The target is a winged helix-turn-helix domain-containing protein from Bacilli, and the binder is a nanobody; residues are numbered sequentially along each chain as shown.

Target sequence: MTNSLIARVKSHLARYERLTASHQPTETIEIDGINVDKRARKVFVLEEEQFFTTKEFDLLVYLMEHPNQVLSKEQLFQQVWGMEIYGGDVATVVVHIKKIREKMKQTGSSPLYIETIWGSGYRFNQQK

Starting nanobody sequence: DVQLQESGGGLVQAGGSLRLSCAASGSISDMFLSGWWRQAPGKEREFVARIFKDGGTYLADSVKGRFTISIDSAENTLALQMNRLKPEDTAVYYCFAEDDHEYWGQGTQVTVSS

The two are predicted to dock like this:
Amino acid sequence: MTNSLIARVKSHLARYERLTASHQPTETIEIDGINVDKRARKVFVLEEEQFFTTKEFDLLVYLMEHPNQVLSKEQLFQQVWGMEIYGGDVATVVVHIKKIREKMKQTGSSPLYIETIWGSGYRFNQQK
Amino acid sequence: DVQLQESGGGLVQAGGSLRLSCAASGSISDMFLSGWWRQAPGKEREFVARIFKDGGTYLADSVKGRFTISIDSAENTLALQMNRLKPEDTAVYYCFAEDDHEYWGQGTQVTVSS
């Protein structure tokens, strides 16, 4: 019991120190319990790692790097999927936003992390 | 796939009340979220209120305490109760729902006279 408790404390401390040491503008992003390690391509929601596919990760990071800024579906598609197909299919963005929201485990009585701005696009909310 | 149709708009005097309804061709309670947006002439669209699948609600600061959003599962409708209306609430009100697709209605006019 004592050794197990010490191991848990050391594990939590090591994780905390890694997250705080990695909290630099270019390598990590932390907004309201969402922590992203850009080098490892890992996402933590309330300190629990959640699996994000490559496109889900890229979309989340792009939104979090432009907090409180409305980004159009076309802009998001071009930035994350590139210009490989003329016209693009922005419906892909909507599907990925849904998947990201599900993984963020947000309860329903607060502002969304990712807000839909009808007619314009999406905004990642950051409280000041 | 899902079609949304607003109703209940109209002309009302300041201080009055209106109740907007949004009938859905699919299950409104199964959406990730649904809600209301509005657009006044010459202005950008403005968020009003939303309700999540888990029942949680969120309202814009400009309407908190005056508006209430709800779902009637038996009627499969989304409702917006608007009380103590002000001329600033004059707009076209749009029903909106989102899951793996985005759906919105054609809008209903609300006009609040002073």

Everything reported here, structures and outcomes alike, was computed by a structure prediction model, and none of it has been tested at the bench.

The first candidate carried a single swap in CDR1, F32Y. The starting design could not be placed on the target with any confidence, so what Phe32 touched could not be said. From what the model said, F32Y likely had no real effect on binding, and the starting design remained the best design so far. The candidate's own placement was equally uncertain, so the contacts offered no explanation. Chemically the change was small, since tyrosine keeps the aromatic ring of phenylalanine and adds a hydroxyl.

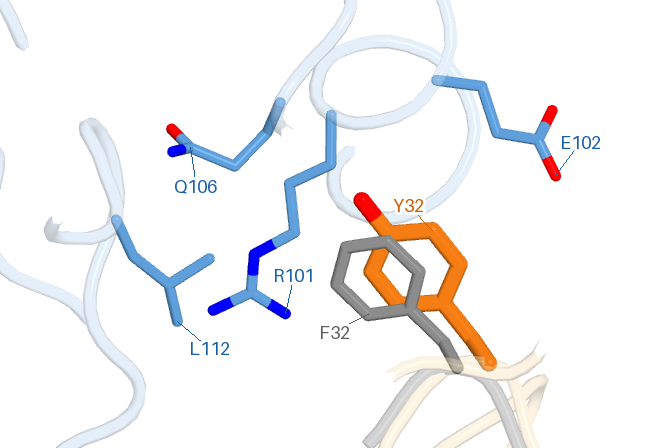
Close-up of F32Y, with the old side chain in gray, the new one in orange and the target's Arg101, Glu102, Gln106 and Leu112 in blue. Each close-up shows one of several predicted models, with close polar atoms joined by dashes; the text counts only contacts that most of the models share.

The next candidate, also built on the starting design, was F32Y+L33Q. It paired the same tyrosine with a change at the neighboring CDR1 position, from greasy leucine to polar glutamine. Neither original residue had a dependable placement. The interface of F32Y+L33Q with the target was likely better than that of the best design so far, and both swaps were carried forward. Tyr32 now lay against the target's Arg101 and Leu112, while Gln33 made only slight contact with Arg101, Leu112, Glu115 and Thr116. Because F32Y alone had changed little, the gain depended on adding L33Q, perhaps because glutamine suits this partly polar surface better than leucine. L33Q was not tried without Tyr32, so the two may have worked together.

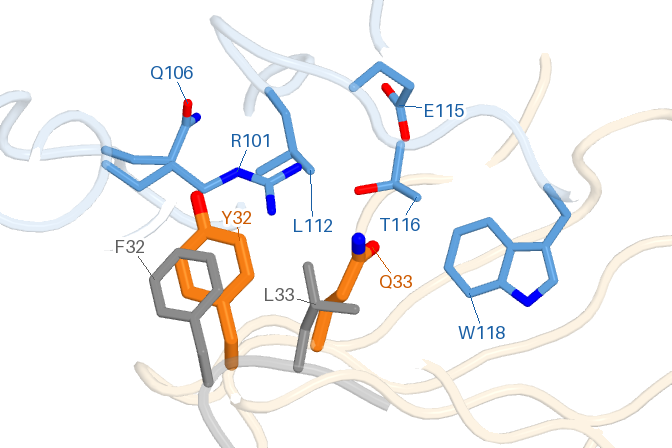
Close-up of F32Y+L33Q, with the target's Arg101, Gln106, Leu112, Glu115, Thr116 and Trp118.

Y32L+Y103D came next. Tyr32 had been resting on the target's Arg101 and Leu112, whereas Tyr103, in CDR3, had no lasting contact with the target. For the Y32L+Y103D variant, binding was expected to be much weaker than that of the best design so far, which was kept. The model no longer gave a dependable placement for either new residue. Leucine lacks both the ring and the hydroxyl of tyrosine, which may have cost the contact at position 32, but with two swaps made at once the loss could not be assigned to either.

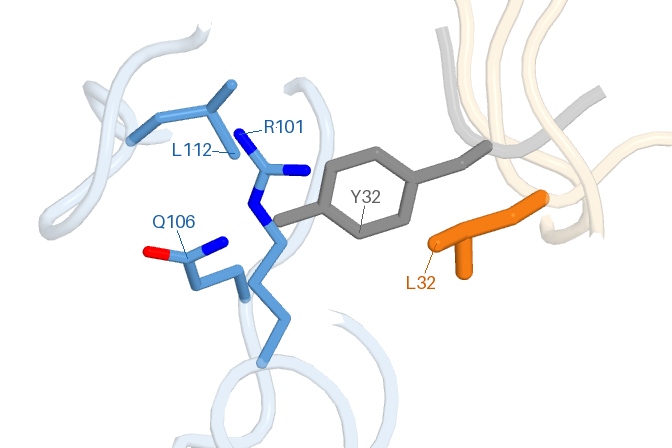
Close-up of the Y32L swap, with the target's Arg101, Gln106 and Leu112.

R50P then replaced an arginine in CDR2. Arg50 had formed a salt bridge with the target's Glu115, hydrogen-bonded to the backbone of Ser110 and lain against Leu112. From what the model said, R50P likely diminished binding severely, and Arg50 was retained. The variant had no trustworthy pose. The likely reason is that proline has no charge with which to answer Glu115.

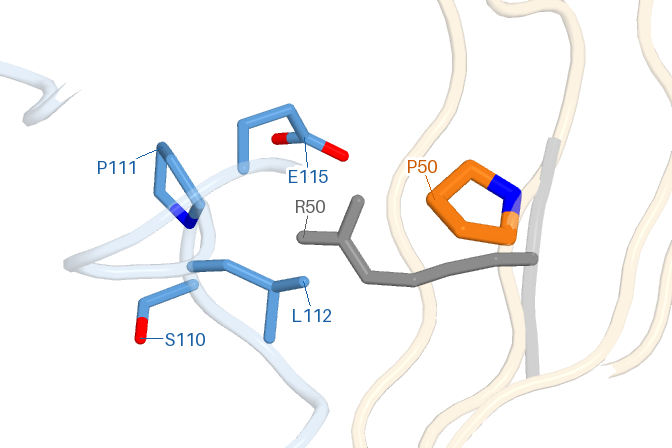
Close-up of R50P, the variant laid onto the earlier design's pose, with the target's Ser110, Pro111, Leu112 and Glu115.

The following candidate was D54T, also in CDR2. The side chain of Asp54 had hydrogen-bonded to the backbone of the target's Gly108. The interface of D54T with the target was likely worse than that of the best design so far, and the aspartate stayed. Thr54 could not be placed reliably. Threonine is polar but carries no charge, and it may have been a poorer hydrogen-bonding partner for this loop.

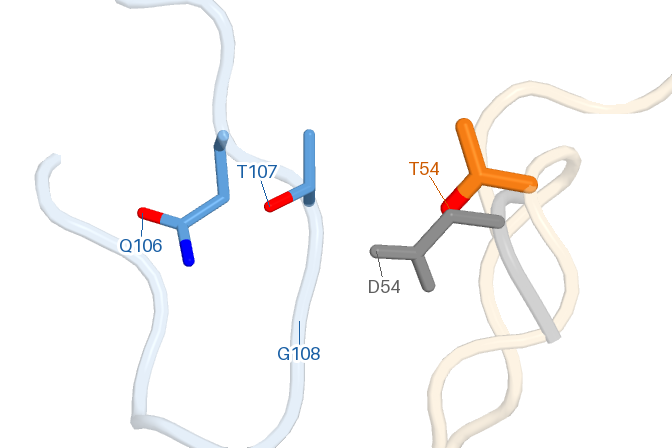
Close-up of D54T, with the target's Gln106, Thr107 and Gly108.

F96L turned to CDR3, where Phe96 had shown no lasting contact with the target. For the F96L variant, binding was expected to be weaker than that of the best design so far, which was left unchanged. Leu96 did settle against the target's Trp118, and the binder's Tyr32 gained a hydrogen bond to Gln106. In exchange, three CDR2 contacts disappeared: Arg50 with Leu112, Phe52 with Gln106, and Tyr58 with Ser110. Those losses may have outweighed the gains.

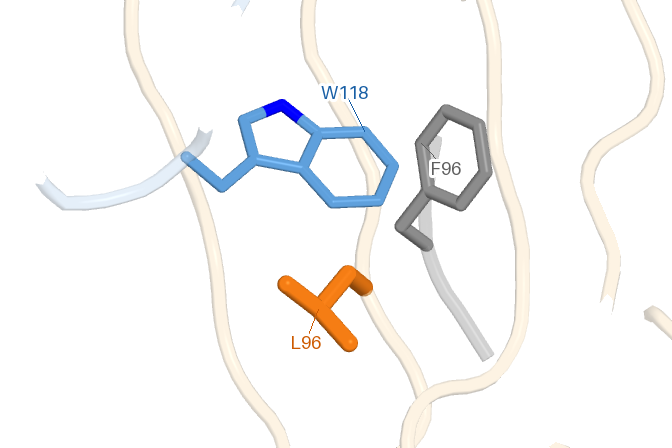
Close-up of F96L, with the target's Trp118.

D54H+F96W changed two loops together. Asp54 still held the backbone of the target's Gly108, and Phe96 still had no lasting partner. From what the model said, D54H+F96W likely diminished binding by a wide margin, and neither swap was adopted. Neither new side chain had a reliable position. Histidine gives up the negative charge of aspartate and tryptophan is bulkier than phenylalanine, but the pair did not show which change mattered more.

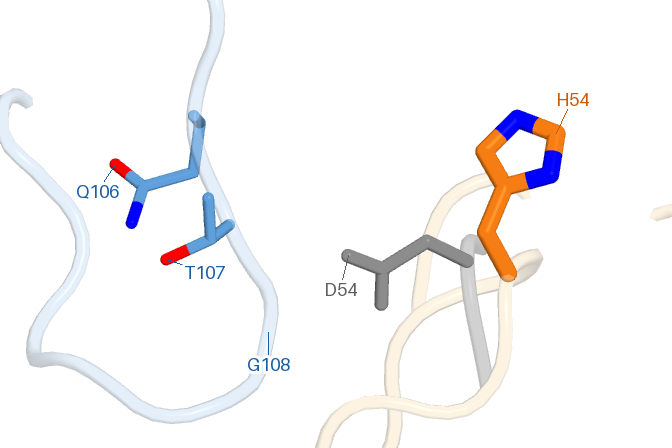
Close-up of the D54H swap, the variant laid onto the earlier design's pose, with the target's Gln106, Thr107 and Gly108.

E102R reversed a charge in CDR3. Glu102 had formed a salt bridge with the target's Lys73 and lain against Thr116. The interface of E102R with the target was likely far worse than that of the best design so far, so Glu102 was kept. The model lost its confident placement of the complex. Arginine would bring a positive charge toward the positive Lys73, and repulsion is the probable cause.

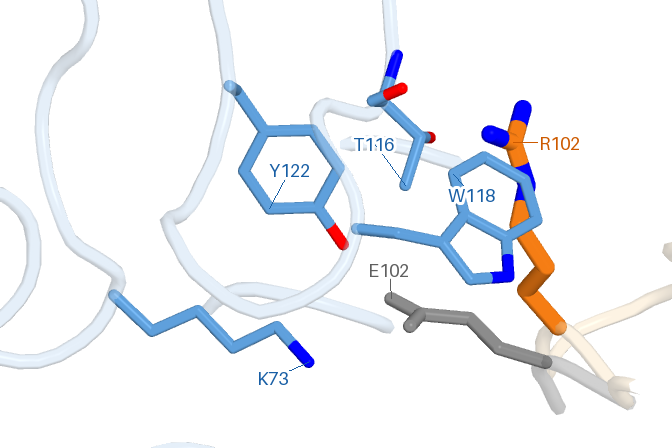
Close-up of E102R, the variant laid onto the earlier design's pose, with the target's Lys73, Thr116, Trp118 and Tyr122.

F96V returned to position 96, where phenylalanine was still without a lasting contact. For the F96V variant, binding was expected to be much weaker than that of the best design so far, and Phe96 remained. Val96 had no dependable placement either. Valine is smaller than phenylalanine and has no ring, so it may have filled this region poorly, although the earlier contacts did not show what Phe96 had been contributing.

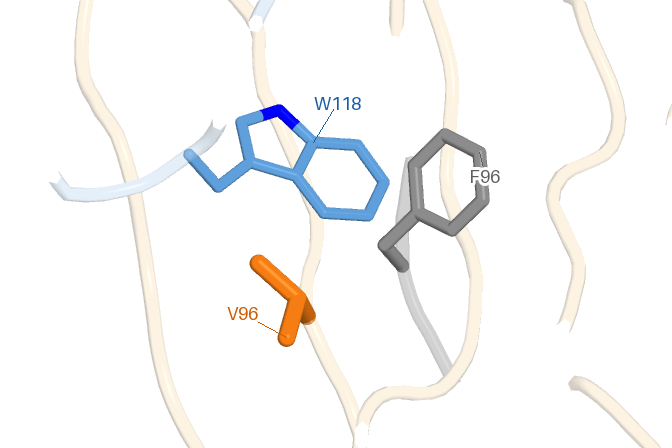
Close-up of F96V, with the target's Trp118.

Q33Y revisited CDR1. Gln33 had made only light contact with the target's Arg101, Leu112, Glu115 and Thr116. From what the model said, Q33Y likely diminished binding, and glutamine was retained. Tyr33 lay against Leu112 and hydrogen-bonded to Thr116, which by itself looked like a firmer hold. Elsewhere, the binder's Glu98 gained a hydrogen bond to Tyr122 but no longer rested on Thr116, and Asp100 left Lys98. The larger tyrosine may have disturbed the neighboring CDR3, but the mixed contacts did not settle the matter.

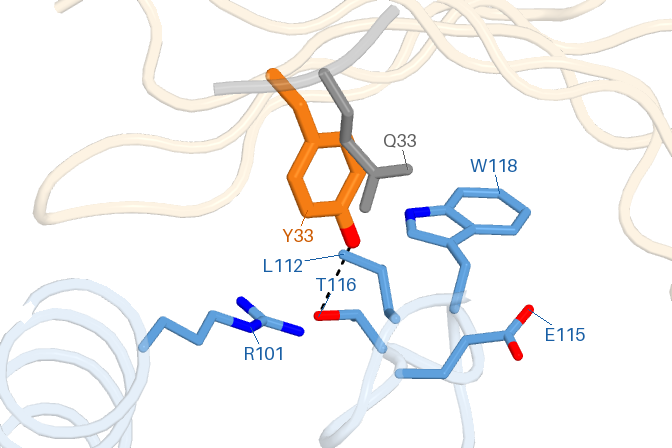
Close-up of Q33Y, with the target's Arg101, Leu112, Glu115, Thr116 and Trp118.

Y58S trimmed a large side chain in CDR2. Tyr58 had lain against the target's Ser110 and Pro111. The interface of Y58S with the target was likely better than that of the best design so far, and the swap was carried forward. Ser58 itself kept no lasting contact. Tyr32, however, gained a hydrogen bond to Gln106, and Asp99 gained a salt bridge with Lys98, while Arg50 left Leu112, Phe52 left Gln106 and Asp100 left Lys98. The smaller serine may have let the loops settle into a better arrangement.

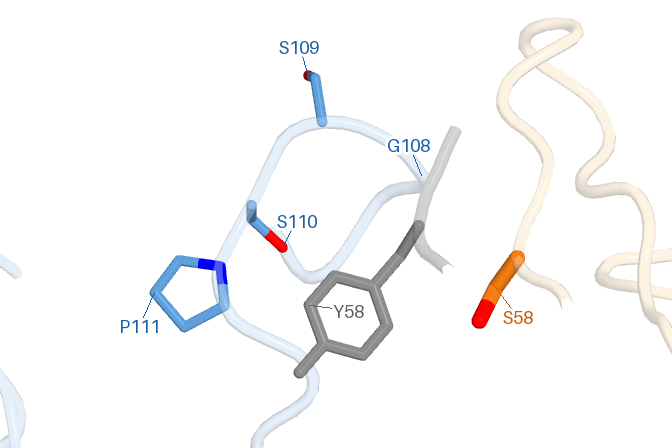
Close-up of Y58S, with the target's Gly108, Ser109, Ser110 and Pro111.

E102Y was tried on this updated design. Glu102 now formed a salt bridge with the target's Lys73, hydrogen-bonded to Tyr122 and lay against Val94. For the E102Y variant, binding was expected to be weaker than that of the best design so far, and the glutamate stayed. The binder shifted on the surface, and Tyr102 rested on Thr116 and Trp118 instead. Tyr32 lost its hydrogen bond to Gln106, as did Asp54 its bond to the backbone of Gly108, and the binder's Trp37 left Trp118. Tyrosine's bulk probably did not fit where glutamate had sat.

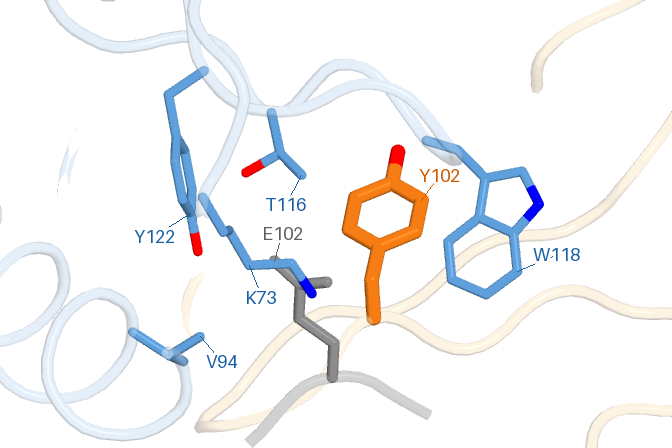
Close-up of E102Y, with the target's Lys73, Val94, Thr116, Trp118 and Tyr122.

F52L altered the hydrophobic residue of CDR2 that had rested on the target's Gly108 and Leu112. From what the model said, F52L likely diminished binding, and Phe52 was kept. Leu52 still reached Leu112 but not Gly108. Lys98 exchanged its salt bridge with Asp99 for one with Asp100, and Tyr32 lost its hydrogen bond to Gln106, although Arg50 and Glu102 each picked up a new contact. Leucine is smaller than phenylalanine and lacks its flat ring, which probably reduced the cover over this loop.

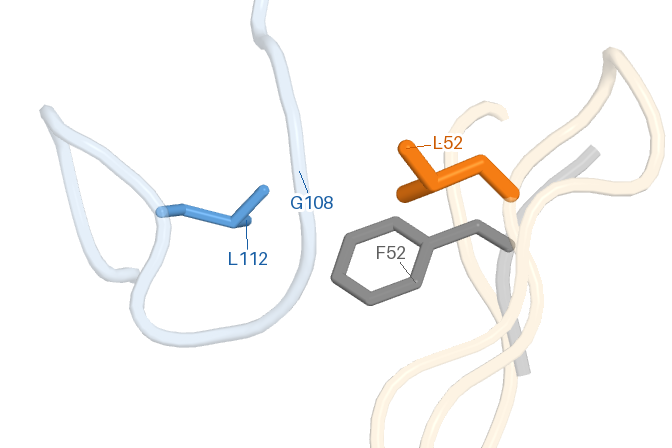
Close-up of F52L, with the target's Gly108 and Leu112.

D99Y+D100W replaced two neighboring acids in CDR3 with aromatics. Asp99 had formed a salt bridge with the target's Lys98, while Asp100 had only brushed Val94, Val95 and Lys98. The interface of D99Y+D100W with the target was likely far worse than that of the best design so far, and both aspartates remained. No reliable pose was found. Removing the negative charges opposite Lys98 is the probable cause, though the separate share of each swap was not shown.

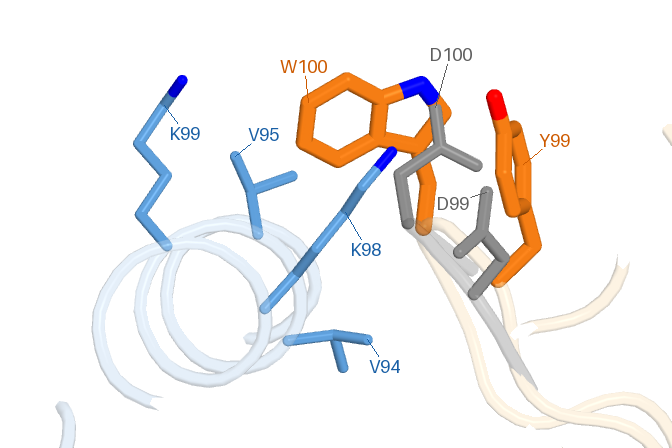
Close-up of D99Y+D100W, the variant laid onto the earlier design's pose, with the target's Val94, Val95, Lys98 and Lys99.

Y32H tested the CDR1 tyrosine on its own. Tyr32 had rested on the target's Arg101 and hydrogen-bonded to Gln106. For the Y32H variant, binding was expected to be much weaker than that of the best design so far, so Tyr32 stayed. His32 could not be placed with confidence. Histidine has a smaller ring and can carry a positive charge, a poor match for Arg101.

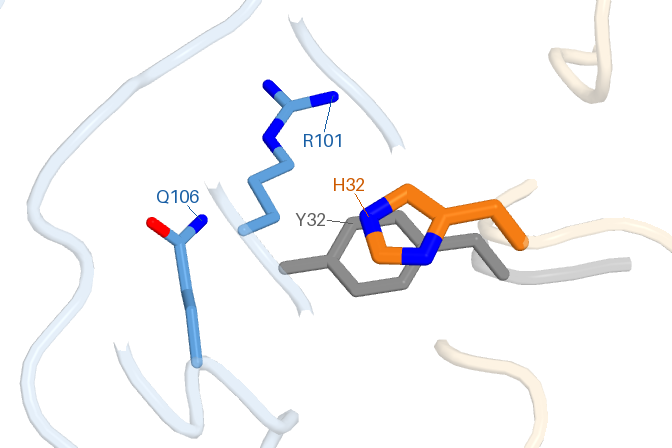
Close-up of Y32H, with the target's Arg101 and Gln106.

E102Q exchanged the acid at position 102 for its neutral amide counterpart. Glu102 had been engaged with the target's Lys73, Val94 and Tyr122, as before. From what the model said, E102Q likely enhanced binding, and the swap was carried forward. Gln102 kept all three partners, with a hydrogen bond to Lys73 in place of the salt bridge, and Gln33 gained a hydrogen bond to Thr116. A neutral polar side chain of similar size evidently sufficed in the model, though the contacts did not fully explain why it did better than the acid.

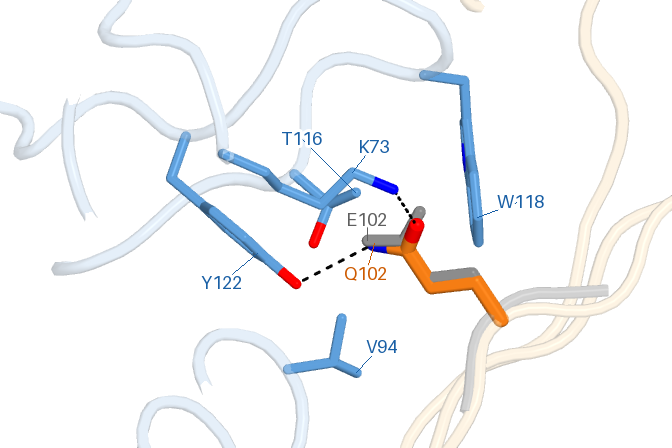
Close-up of E102Q, with the target's Lys73, Val94, Thr116, Trp118 and Tyr122.

F96Y added a hydroxyl to Phe96, which by this stage lay against the target's Trp118. The interface of F96Y with the target was likely worse than that of the best design so far, and phenylalanine was retained. Tyr96 held no lasting contact with the target. The extra polar group may have been unwelcome beside Trp118.

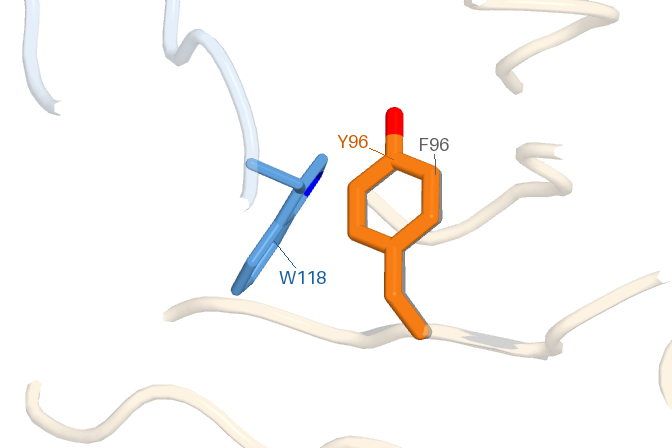
Close-up of F96Y, with the target's Trp118.

R50A removed the arginine whose salt bridge with the target's Glu115 had persisted. For the R50A variant, binding was expected to be much weaker than that of the best design so far, and Arg50 was kept. The confident pose was lost again. Alanine is small and uncharged, so Glu115 would be left without its partner.

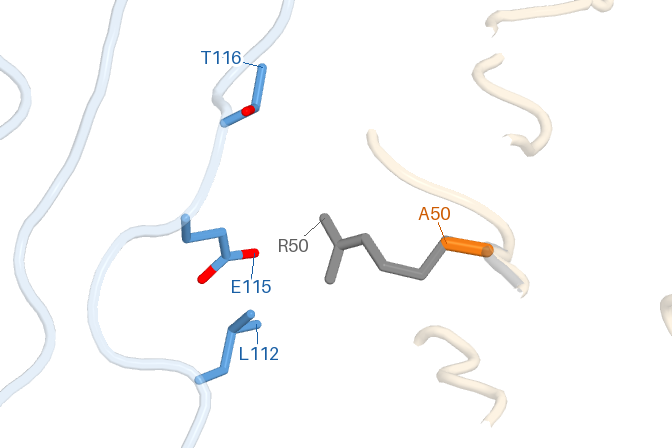
Close-up of R50A, the variant laid onto the earlier design's pose, with the target's Leu112, Glu115 and Thr116.

The best design overall was therefore the starting nanobody with F32Y+L33Q+Y58S+E102Q. It was predicted to bind far better than the starting design, with moderate confidence in its interface.

Final nanobody sequence: DVQLQESGGGLVQAGGSLRLSCAASGSISDMYQSGWWRQAPGKEREFVARIFKDGGTSLADSVKGRFTISIDSAENTLALQMNRLKPEDTAVYYCFAEDDHQYWGQGTQVTVSS

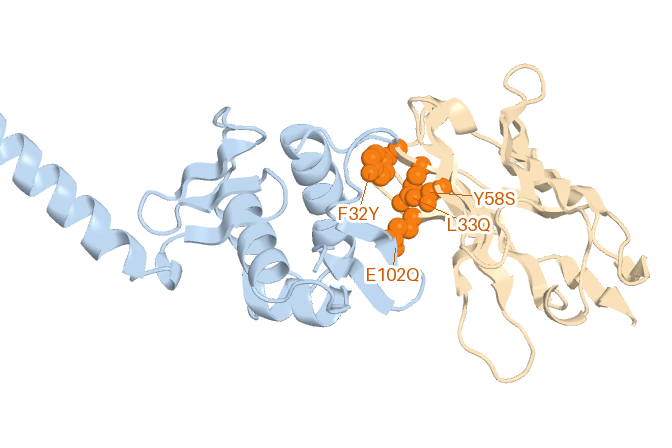
The whole final complex, with the target in pale blue, the binder in pale orange and the side chains that differ from the starting design as orange spheres.

Taken together, the predictions favored a binder that met this target with matched charges around an aromatic center. At position 50 they favored arginine, facing the target's Glu115; proline and alanine both cost a great deal. Acidic residues suited the target's basic helix: Asp99 paired with Lys98, and Glu98, which was never varied, with Arg101. Replacing Asp99 and Asp100 together with aromatics was heavily penalized, though their separate roles remained open. Position 102, near Lys73 and Tyr122, favored a neutral polar glutamine over glutamate, with tyrosine worse and positive arginine much worse.

Among the aromatic positions, tyrosine was favored at 32, beside Arg101 and Gln106, and phenylalanine at 52, over Gly108 and Leu112. Phenylalanine was also favored at 96, against Trp118, where leucine, valine and tyrosine all did worse; tryptophan was tried only alongside D54H. The binder's Trp37 and Trp104 also lay against Trp118 but were never varied. Of the polar positions, 33 favored glutamine over tyrosine, and 54 favored aspartate, which hydrogen-bonded to Thr107 and to the backbone of Gly108. At position 58, small serine was preferred to tyrosine even though it touched nothing, a reminder that an added contact is not always a gain. What the predictions advised against was losing the charge at Arg50, placing positive charge near Lys73, and trimming the aromatic residues at 52 and 96.